A single histidine is the only aromatic residue in this site on a thermonuclease family protein from Pseudomonas. Around it lie strands rich in valine, leucine and alanine, a scattering of charged side chains, and part of a helix. The binder is a 122-residue nanobody (VHH), and each variant is compared with the baseline, the best design up to that point. Nothing here is measured: all structures and outcomes come from computer prediction.

Target sequence: MTLKRSLTILLLCTSFGGPLIAWSADNFRGVTVAVLDGDTVEVLTDQHEQRRIRLAGIDAPEKSQAYGQRSKQNLASMVAGKLVDVVDHGRDQYGRTVGSLSVGGLDVNAEQVKAGYAWAYTRYNRDSKLAALEENARRRHVGLWRDSKPIAPWEYRHSK

Starting nanobody: EVQLQASGGGLVQAGGSLRLSCAASGSIFFIFLMAWYRQSPGKERELVAKSLVGLISYADSVKGRFTISNDAAKNTVDLQMNSLKPEDTAVYYCNAYTNSNIFNPSLTQEVWGQGTQVTVSS

Folding the sequences together gives this model.
């Protein structure tokens, strides 16, 4: 009956003086215990910590947006209930871990873009692989690119 | 809704073996973690072995002697305990993390079974 104690060791890291200093990423693994939408999951780590993970470098349709349910379902088909490896790129303003997910070597972030269920989010991301995958998905008219006028999630959020 | 039933305990001489079994029943959609803990009189409960979707780990005190394994057809997780020592005497508990709806993180639940006594005589 003794509950697991979560021992959070604060790294002796000063607040970053500016946006130029990146937090060093630590990889971890766990199991995907929930899929919240097309770019957000929760992972139960091997240390019994639940971590909310925002998939780095991509932006999926919102839950209420066209293709939002399909994007969520496609992510779930790859990761739900499976052991995942996470590259931790730091936290966003909501406290989520921004990360790259893989399952058995499969790059989940890239597969969402390749299948047409997320945009490559290039404003903050220099990953030319994701941009090329999006362009290819657009040419193949797969997933959300079947819509002649898809609305980007960041534009959808602003219209609210 | 998920219930865990631990069994297989008993009295055994030092050097002997026992096999514990933990059976899960009820409405189960996902089981992510199954683990064995033990508690000796006067001590805190300690992790013995765990399986996180097949990623297996053991307490140092049991490595090489204990083996955790699954039987998905029977919804069981077993603990094979070999080369038993008097210090392995404890009540052994099984534990699981489950979720009945992968799209709802608030439904992740921790479940504990009843203990099963293991006594190792010298």
């Amino acid at each position: 009956m003794t509950l697991k104690r979560s021992l959070t060791i604060l790294l002796l890291c000063t607040s970053f003086g500016g946006p130029l200093i990146a937090w060093s990423a630590d990889n971890f693994r766990g199991v995907t215990v929930a899929v919240l939408d097309g770019d957000t999951v929760e992972v139960l780590t091997d240390q019994h910590e639940q971590r909310r993970i925002r998939l780095a470098g991509i932006d999926a349709p919102e839950k209420s947006q066209a293709y939002g349910q399909r994007s969520k379902q496609n992510l779930a088909s790859m990761v739900a209930g499976k052991l995942v490896d996470v590259v931790d790129h730091g936290r966003d303003q909501y406290g989520r871990t921004v990360g790259s997910l893989s399952v058995g070597g499969l790059d989940v972030n890239a597969e969402q873009v390749k299948a047409g269920y997320a945009w490559a989010y290039t404003r903050y991301n220099r990953d030319s692989k994701l941009a090329a995958l999006e362009e290819n998905a657009r040419r193949r008219h797969v997933g959300l690119w079947r819509d002649s006028k898809p609305i980007a999630p960041w534009e959808y959020r602003h219209s609210k | 809704e998920v219930q865990l039933q631990a069994s297989g305990g008993g009295l055994v001489q030092a050097g002997g073996s026992l096999r514990l079994s933990c059976a899960a029943s009820g409405s189960i959609f996902f089981i992510f973690l199954m683990a064995w803990y033990r508690q000796s009189p006067g001590k805190e409960r300690e992790l013995v072995a765990k399986s996180l979707v097949g990623l297996i780990s053991y307490a140092d005190s049991v490595k090489g002697r204990f083996t955790i394994s699954n039987d998905a057809a029977k919804n069981t997780v077993d603990l094979q305990m070999n080369s038993l020592k008097p210090e392995d005497t404890a009540v052994y508990y099984c534990n699981a993390y489950t979720n009945s709806n992968i799209f709802n993180p608030s439904l992740t639940q921790e479940v504990w079974g009843q203990g099963t006594q293991v006594t190792v005589s010298s």

Residues are numbered sequentially along each chain, so nanobody positions may differ from standard antibody numbering.

## Asparagine at 32

Q: What is the predicted impact of F32N on binding strength?

A: Predicted binding strength falls sharply. The nanobody's Phe32, in CDR1, rests against the target's Val31, Val33 and Gly81, and with asparagine there the complex has no reliable arrangement. A small polar amide is probably a poor cover for that nonpolar patch. The starting design remains the baseline.

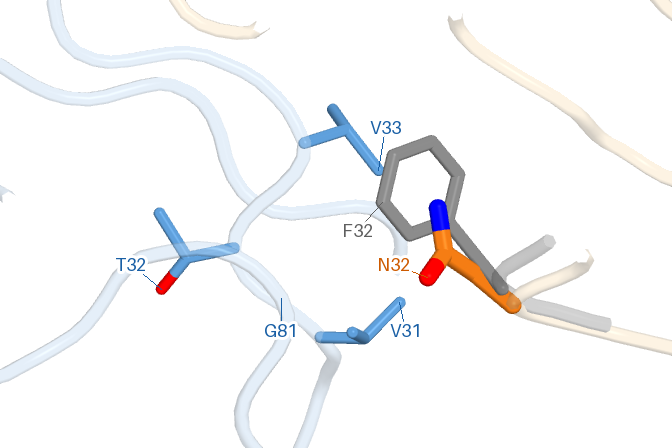
F32N beside the target's Val31, Val33 and Gly81, with the old side chain in gray, the new one in orange and target residues in blue. Only one of the repeated predictions is pictured each time, with dashes for its possible hydrogen bonds; the discussion ignores those that don't recur across predictions.

## Asparagine at 33

Q: Is L33N predicted to improve binding, or is it a liability?

A: It's a serious predicted liability, and is dropped. Leu33 in CDR1 lies against the target's His48, while the asparagine variant cannot be placed with any certainty. Asparagine is close to leucine in size, so the loss of hydrocarbon surface is a likely cause.

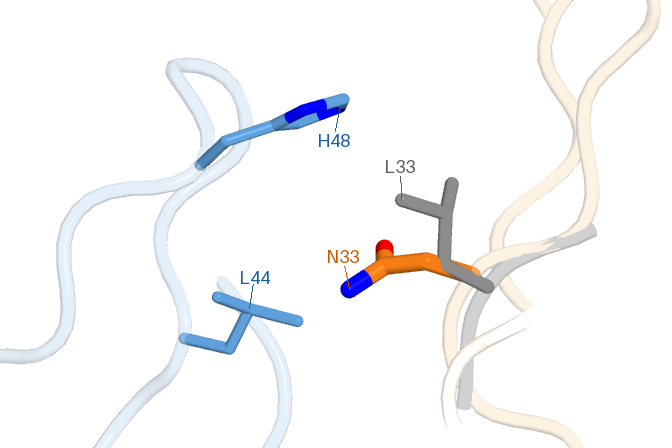
L33N laid onto the baseline's pose, near the target's Leu44 and His48.

## Phenylalanine at 55

Q: Should I expect L55F to boost binding?

A: No, expect about the same binding. Leu55 in CDR2 touches the target's Arg29 and Leu83, whereas phenylalanine only grazes Arg29. The position appears tolerant, but the ring offers no advantage and leucine stays.

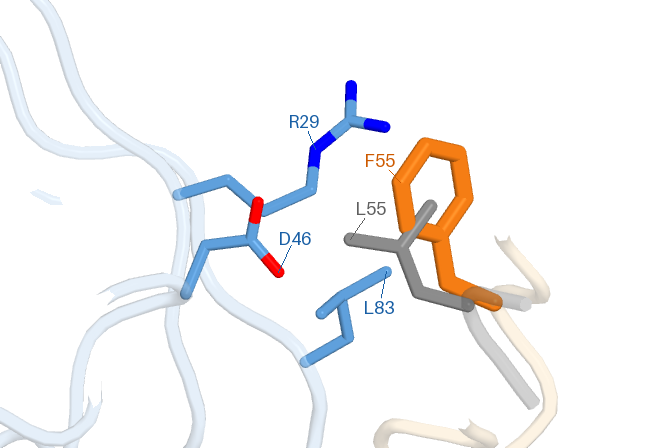
L55F with the target's Arg29, Asp46 and Leu83.

## Tyrosine at 32

Q: Is predicted binding to the target worse or better with F32Y?

A: Much worse, in the model. Tyrosine keeps the ring that the nanobody's Phe32 sets against the target's Val31, Val33 and Gly81, yet no convincing complex forms. The added hydroxyl may lack room or a hydrogen-bond partner among these nonpolar neighbours. Phenylalanine is retained.

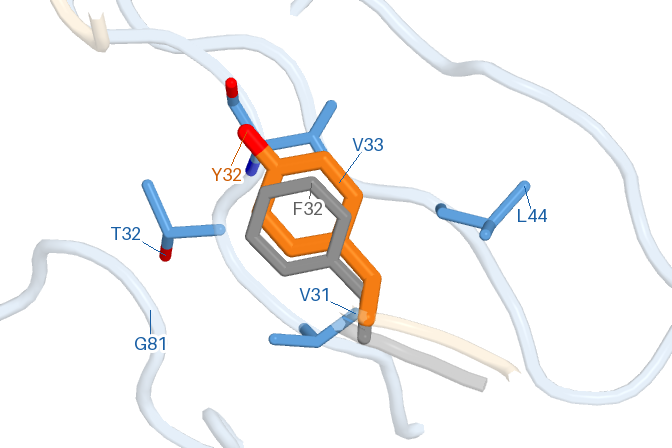
F32Y with the target's Val31, Val33, Leu44 and Gly81.

## Histidine at 33

Q: Is modelled binding enhanced by the L33H variant?

A: No, it is predicted to be greatly diminished. The nanobody's Leu33 contact with the target's His48 gives way to an uncertain docking. Two histidines can stack or hydrogen bond in principle, but this result and the asparagine one suggest that the position prefers a nonpolar side chain. The baseline keeps leucine.

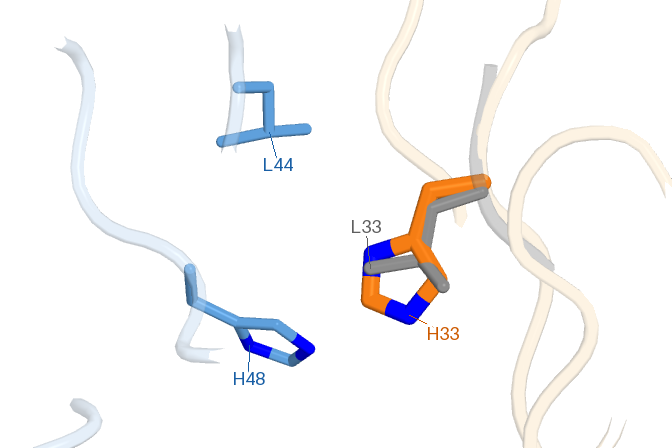
L33H laid onto the baseline's pose, near the target's Leu44 and His48.

## Arginine at 30

Q: How does F30R affect computed binding strength?

A: Computed binding strength increases. Phe30 in CDR1 leans on the target's Gly81, while the arginine makes no consistent contact with the target, so the contacts don't explain the gain. Arginine may simply suit a partly exposed position better than a greasy ring does. F30R enters the baseline.

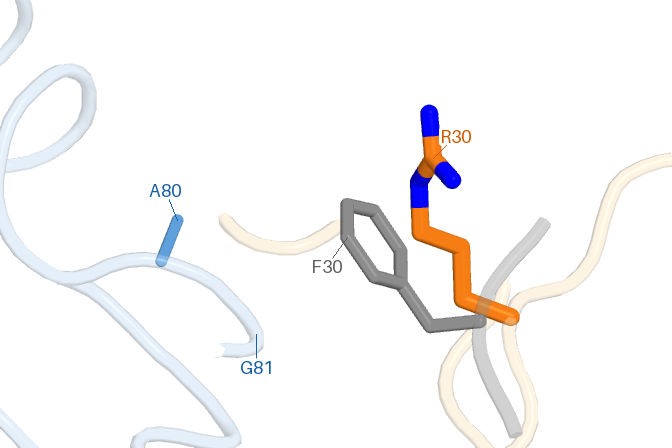
F30R near the target's Ala80 and Gly81.

## Arginine at 55

Q: Does L55R improve predicted binding, or is it a liability?

A: It improves predicted binding. In the current baseline, the nanobody's Leu55 touches only the target's Leu83. Arginine keeps that contact, lies along the target's Arg29 and forms a salt bridge with its Asp46. Two positive charges now sit close together, but the salt bridge, which neither leucine nor phenylalanine can make, plausibly outweighs the repulsion. The baseline becomes F30R+L55R.

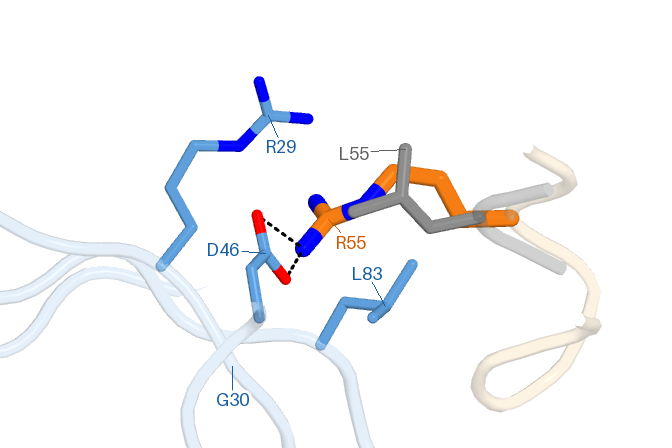
L55R among the target's Arg29, Gly30, Asp46 and Leu83.

## Methionine at 99

Q: Should I expect stronger binding from N99M?

A: No, expect a steep decline. Asn99 in CDR3 hydrogen bonds to the backbone of the target's Val33, and the methionine variant finds no dependable binding position. A thioether cannot stand in for the amide, which probably leaves a backbone group on the target's strand without its partner. Asparagine stays.

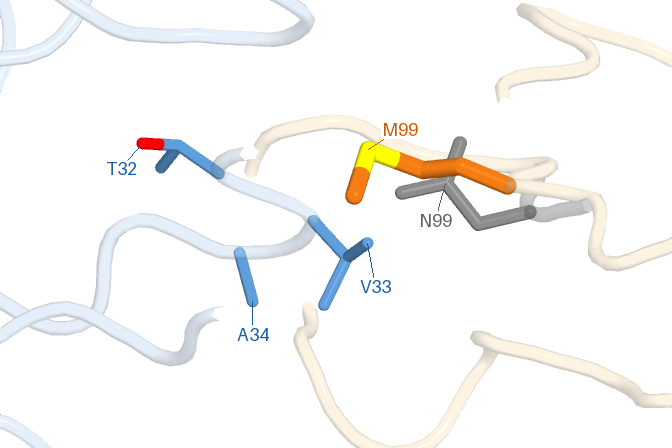
N99M laid onto the baseline's pose, beside the target's Thr32, Val33 and Ala34.

## Isoleucine at 32

Q: Is binding predicted to be worse or better with F32I?

A: Far worse, by prediction, so it is set aside. Isoleucine is hydrophobic, but replacing the nanobody's Phe32 with it leaves no trustworthy fit against the target's Val31, Val33 and Gly81. Taken with asparagine and tyrosine, this suggests that the patch selects for both shape and chemistry: a broad, flat ring with no polar tip.

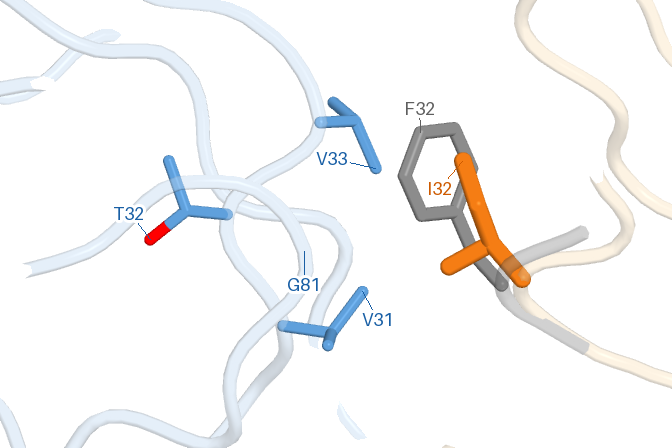
F32I with the target's Val31, Thr32, Val33 and Gly81.

## Valine at 102

Q: Does the I102V variant enhance predicted binding?

A: No, predicted binding is diminished. Ile102 in CDR3 nestles against the target's Val33, Ala34 and Ala80, and its backbone hydrogen bonds to that of the target's Val35. Valine, one carbon shorter, keeps all of this except the Val33 contact.

Two other contacts also disappear: the nanobody's Leu52 with the target's Asp46, and the nanobody's Pro105 with the target's Ala34. The extra carbon seems to help seat the binder as a whole, and isoleucine is kept.

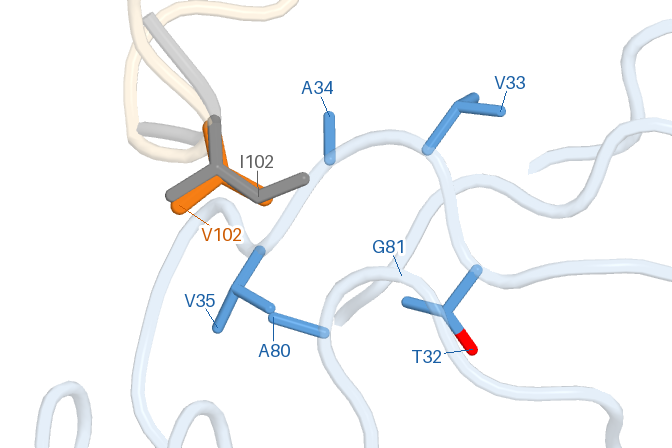
I102V with the target's Val33, Ala34, Val35 and Ala80.

## Tryptophan at 105

Q: What does P105W do to predicted binding strength?

A: Predicted binding strength drops steeply. Pro105 in CDR3 sits against the target's Ala34 and Leu36, and with tryptophan the model cannot settle on a complex. The large indole may not fit, and losing proline's backbone constraint may also loosen the loop. The baseline is unchanged.

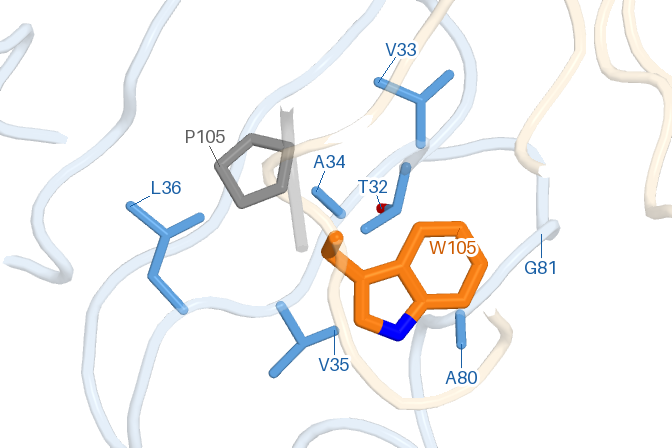
P105W laid onto the baseline's pose, near the target's Ala34, Val35 and Leu36.

## Asparagine at 105

Q: In the model, does P105N help binding, or is it a liability?

A: It's a predicted liability, though milder than tryptophan. The nanobody's Asn105 touches the target's Glu42 but gives up proline's contacts with the target's Ala34 and Leu36. With both a bulky aromatic and a small polar replacement falling short, proline's compact, rigid, nonpolar ring looks well matched here, and it stays.

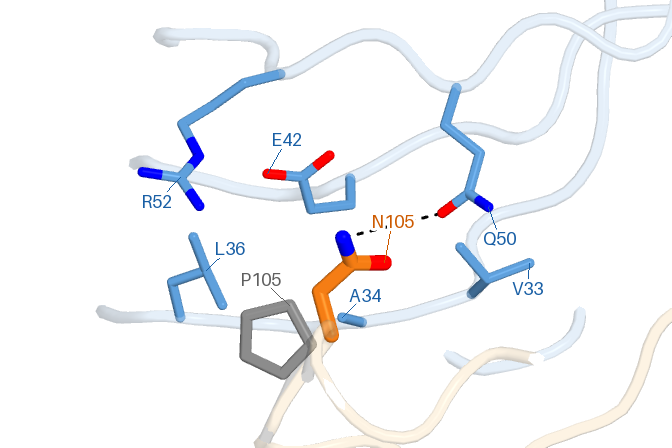
P105N with the target's Ala34, Leu36 and Glu42.

## Leucine at 103

Q: Is a boost in binding to be expected from F103L?

A: No, expect a large decline. Phe103 in CDR3 spans the target's Val35 on a strand and its Lys72 and Ala76 on a helix. Leucine holds on to Lys72 alone, though a hydrogen bond to that residue also appears, made through backbone. The smaller side chain apparently cannot bridge strand and helix, and the new bond does not make up for it. Phenylalanine remains.

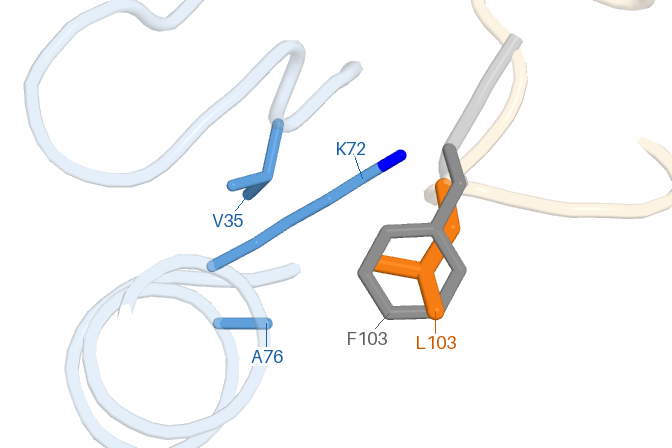
F103L with the target's Val35, Lys72 and Ala76.

## Glutamate at 108

Q: Is computed binding worse or better with T108E?

A: The computed result is much worse. In the baseline, Thr108 of CDR3 touches the target's Val33; with glutamate, there is no well-defined complex. A longer, negatively charged side chain probably pays heavily for shedding water next to a valine. The substitution is not carried forward.

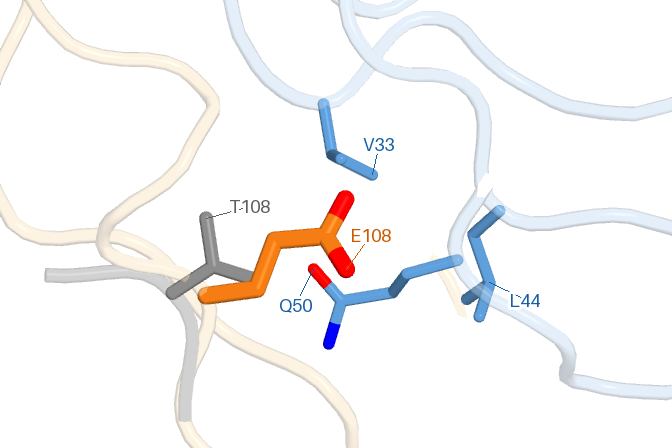
T108E laid onto the baseline's pose, near the target's Val33, Leu44 and Gln50.

## Asparagine at 102

Q: Is predicted binding enhanced by the I102N variant?

A: No, it is predicted to be severely diminished. Asparagine could in principle keep the backbone hydrogen bond from the nanobody's Ile102 to the target's Val35, yet no credible binding mode emerges. Nonpolar packing against the target's Val33, Ala34 and Ala80 likely matters: trimming it with valine hurts, and making it polar hurts more. Isoleucine stays.

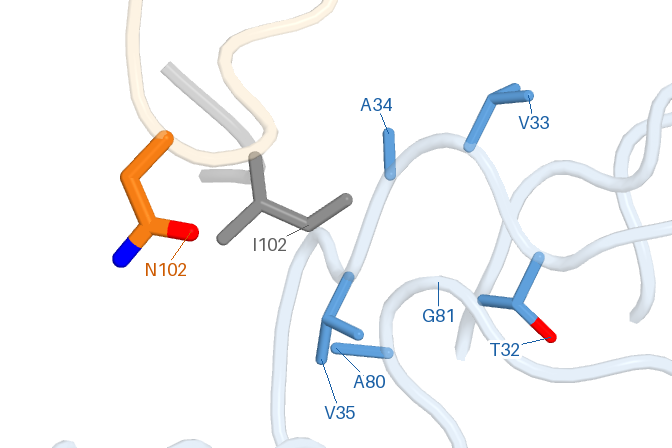
I102N with the target's Val33, Ala34, Val35 and Ala80.

## Methionine at 52

Q: What effect is L52M predicted to have on binding strength?

A: Predicted binding strength increases. Leu52 in CDR2 touches the target's Gly30, Val31, Asp46 and Leu83. Methionine trades the Asp46 contact for one with the target's Leu44 and keeps the rest. Its longer, flexible chain seems to reach a better-matched, nonpolar neighbour. L52M joins the baseline.

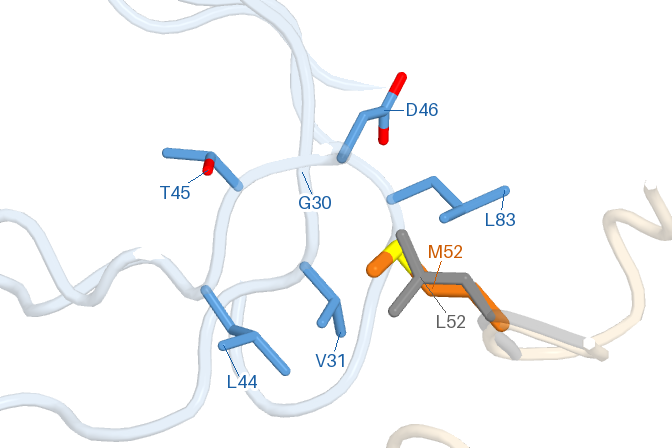
L52M among the target's Gly30, Val31, Leu44, Asp46 and Leu83.

## What this target wants

The best design overall is F30R+L52M+L55R, with a confidently modelled interface and predicted binding far better than at the start.

Final nanobody: EVQLQASGGGLVQAGGSLRLSCAASGSIFRIFLMAWYRQSPGKERELVAKSMVGRISYADSVKGRFTISNDAAKNTVDLQMNSLKPEDTAVYYCNAYTNSNIFNPSLTQEVWGQGTQVTVSS

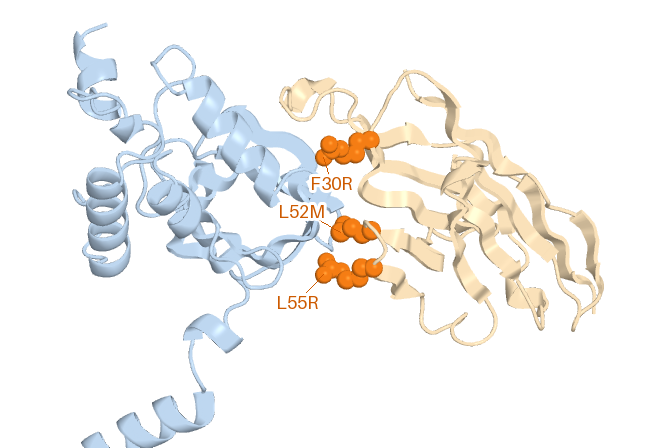
The whole final complex, with the target in pale blue, the nanobody in pale orange and the side chains that differ from the start as orange spheres.

The predictions favor a closely fitted nonpolar core around the target's strand from Val31 to Leu36. On the nanobody, that means a plain aromatic ring at Phe32, a full-length branched side chain at Ile102, a ring reaching the helix at Phe103, and compact residues at Pro105 and Thr108. Hydrogen bonds from the nanobody's Asn99 and the backbone of its Ile102 fasten this core to the target's backbone.

Next to the core, the predictions favor nonpolar Leu33 against the target's His48 and flexible Met52 reaching the target's Leu44. The nanobody's Tyr37 and Lys50 also hydrogen bond to that histidine in the final model, though neither is tested by substitution.

Positive charge is favored at two nanobody positions. Arg55 pairs with the target's Asp46, and Arg30, without a stable partner when introduced, hydrogen bonds to the backbone of the target's Ala80 in the final complex.

What the predictions disfavor is putting polar or charged groups on the core's nonpolar contacts, shrinking its hydrophobic side chains, replacing the proline, or removing the amide that bonds to the target's strand. Even substitutions as conservative as phenylalanine to tyrosine or isoleucine to valine are predicted to weaken binding there.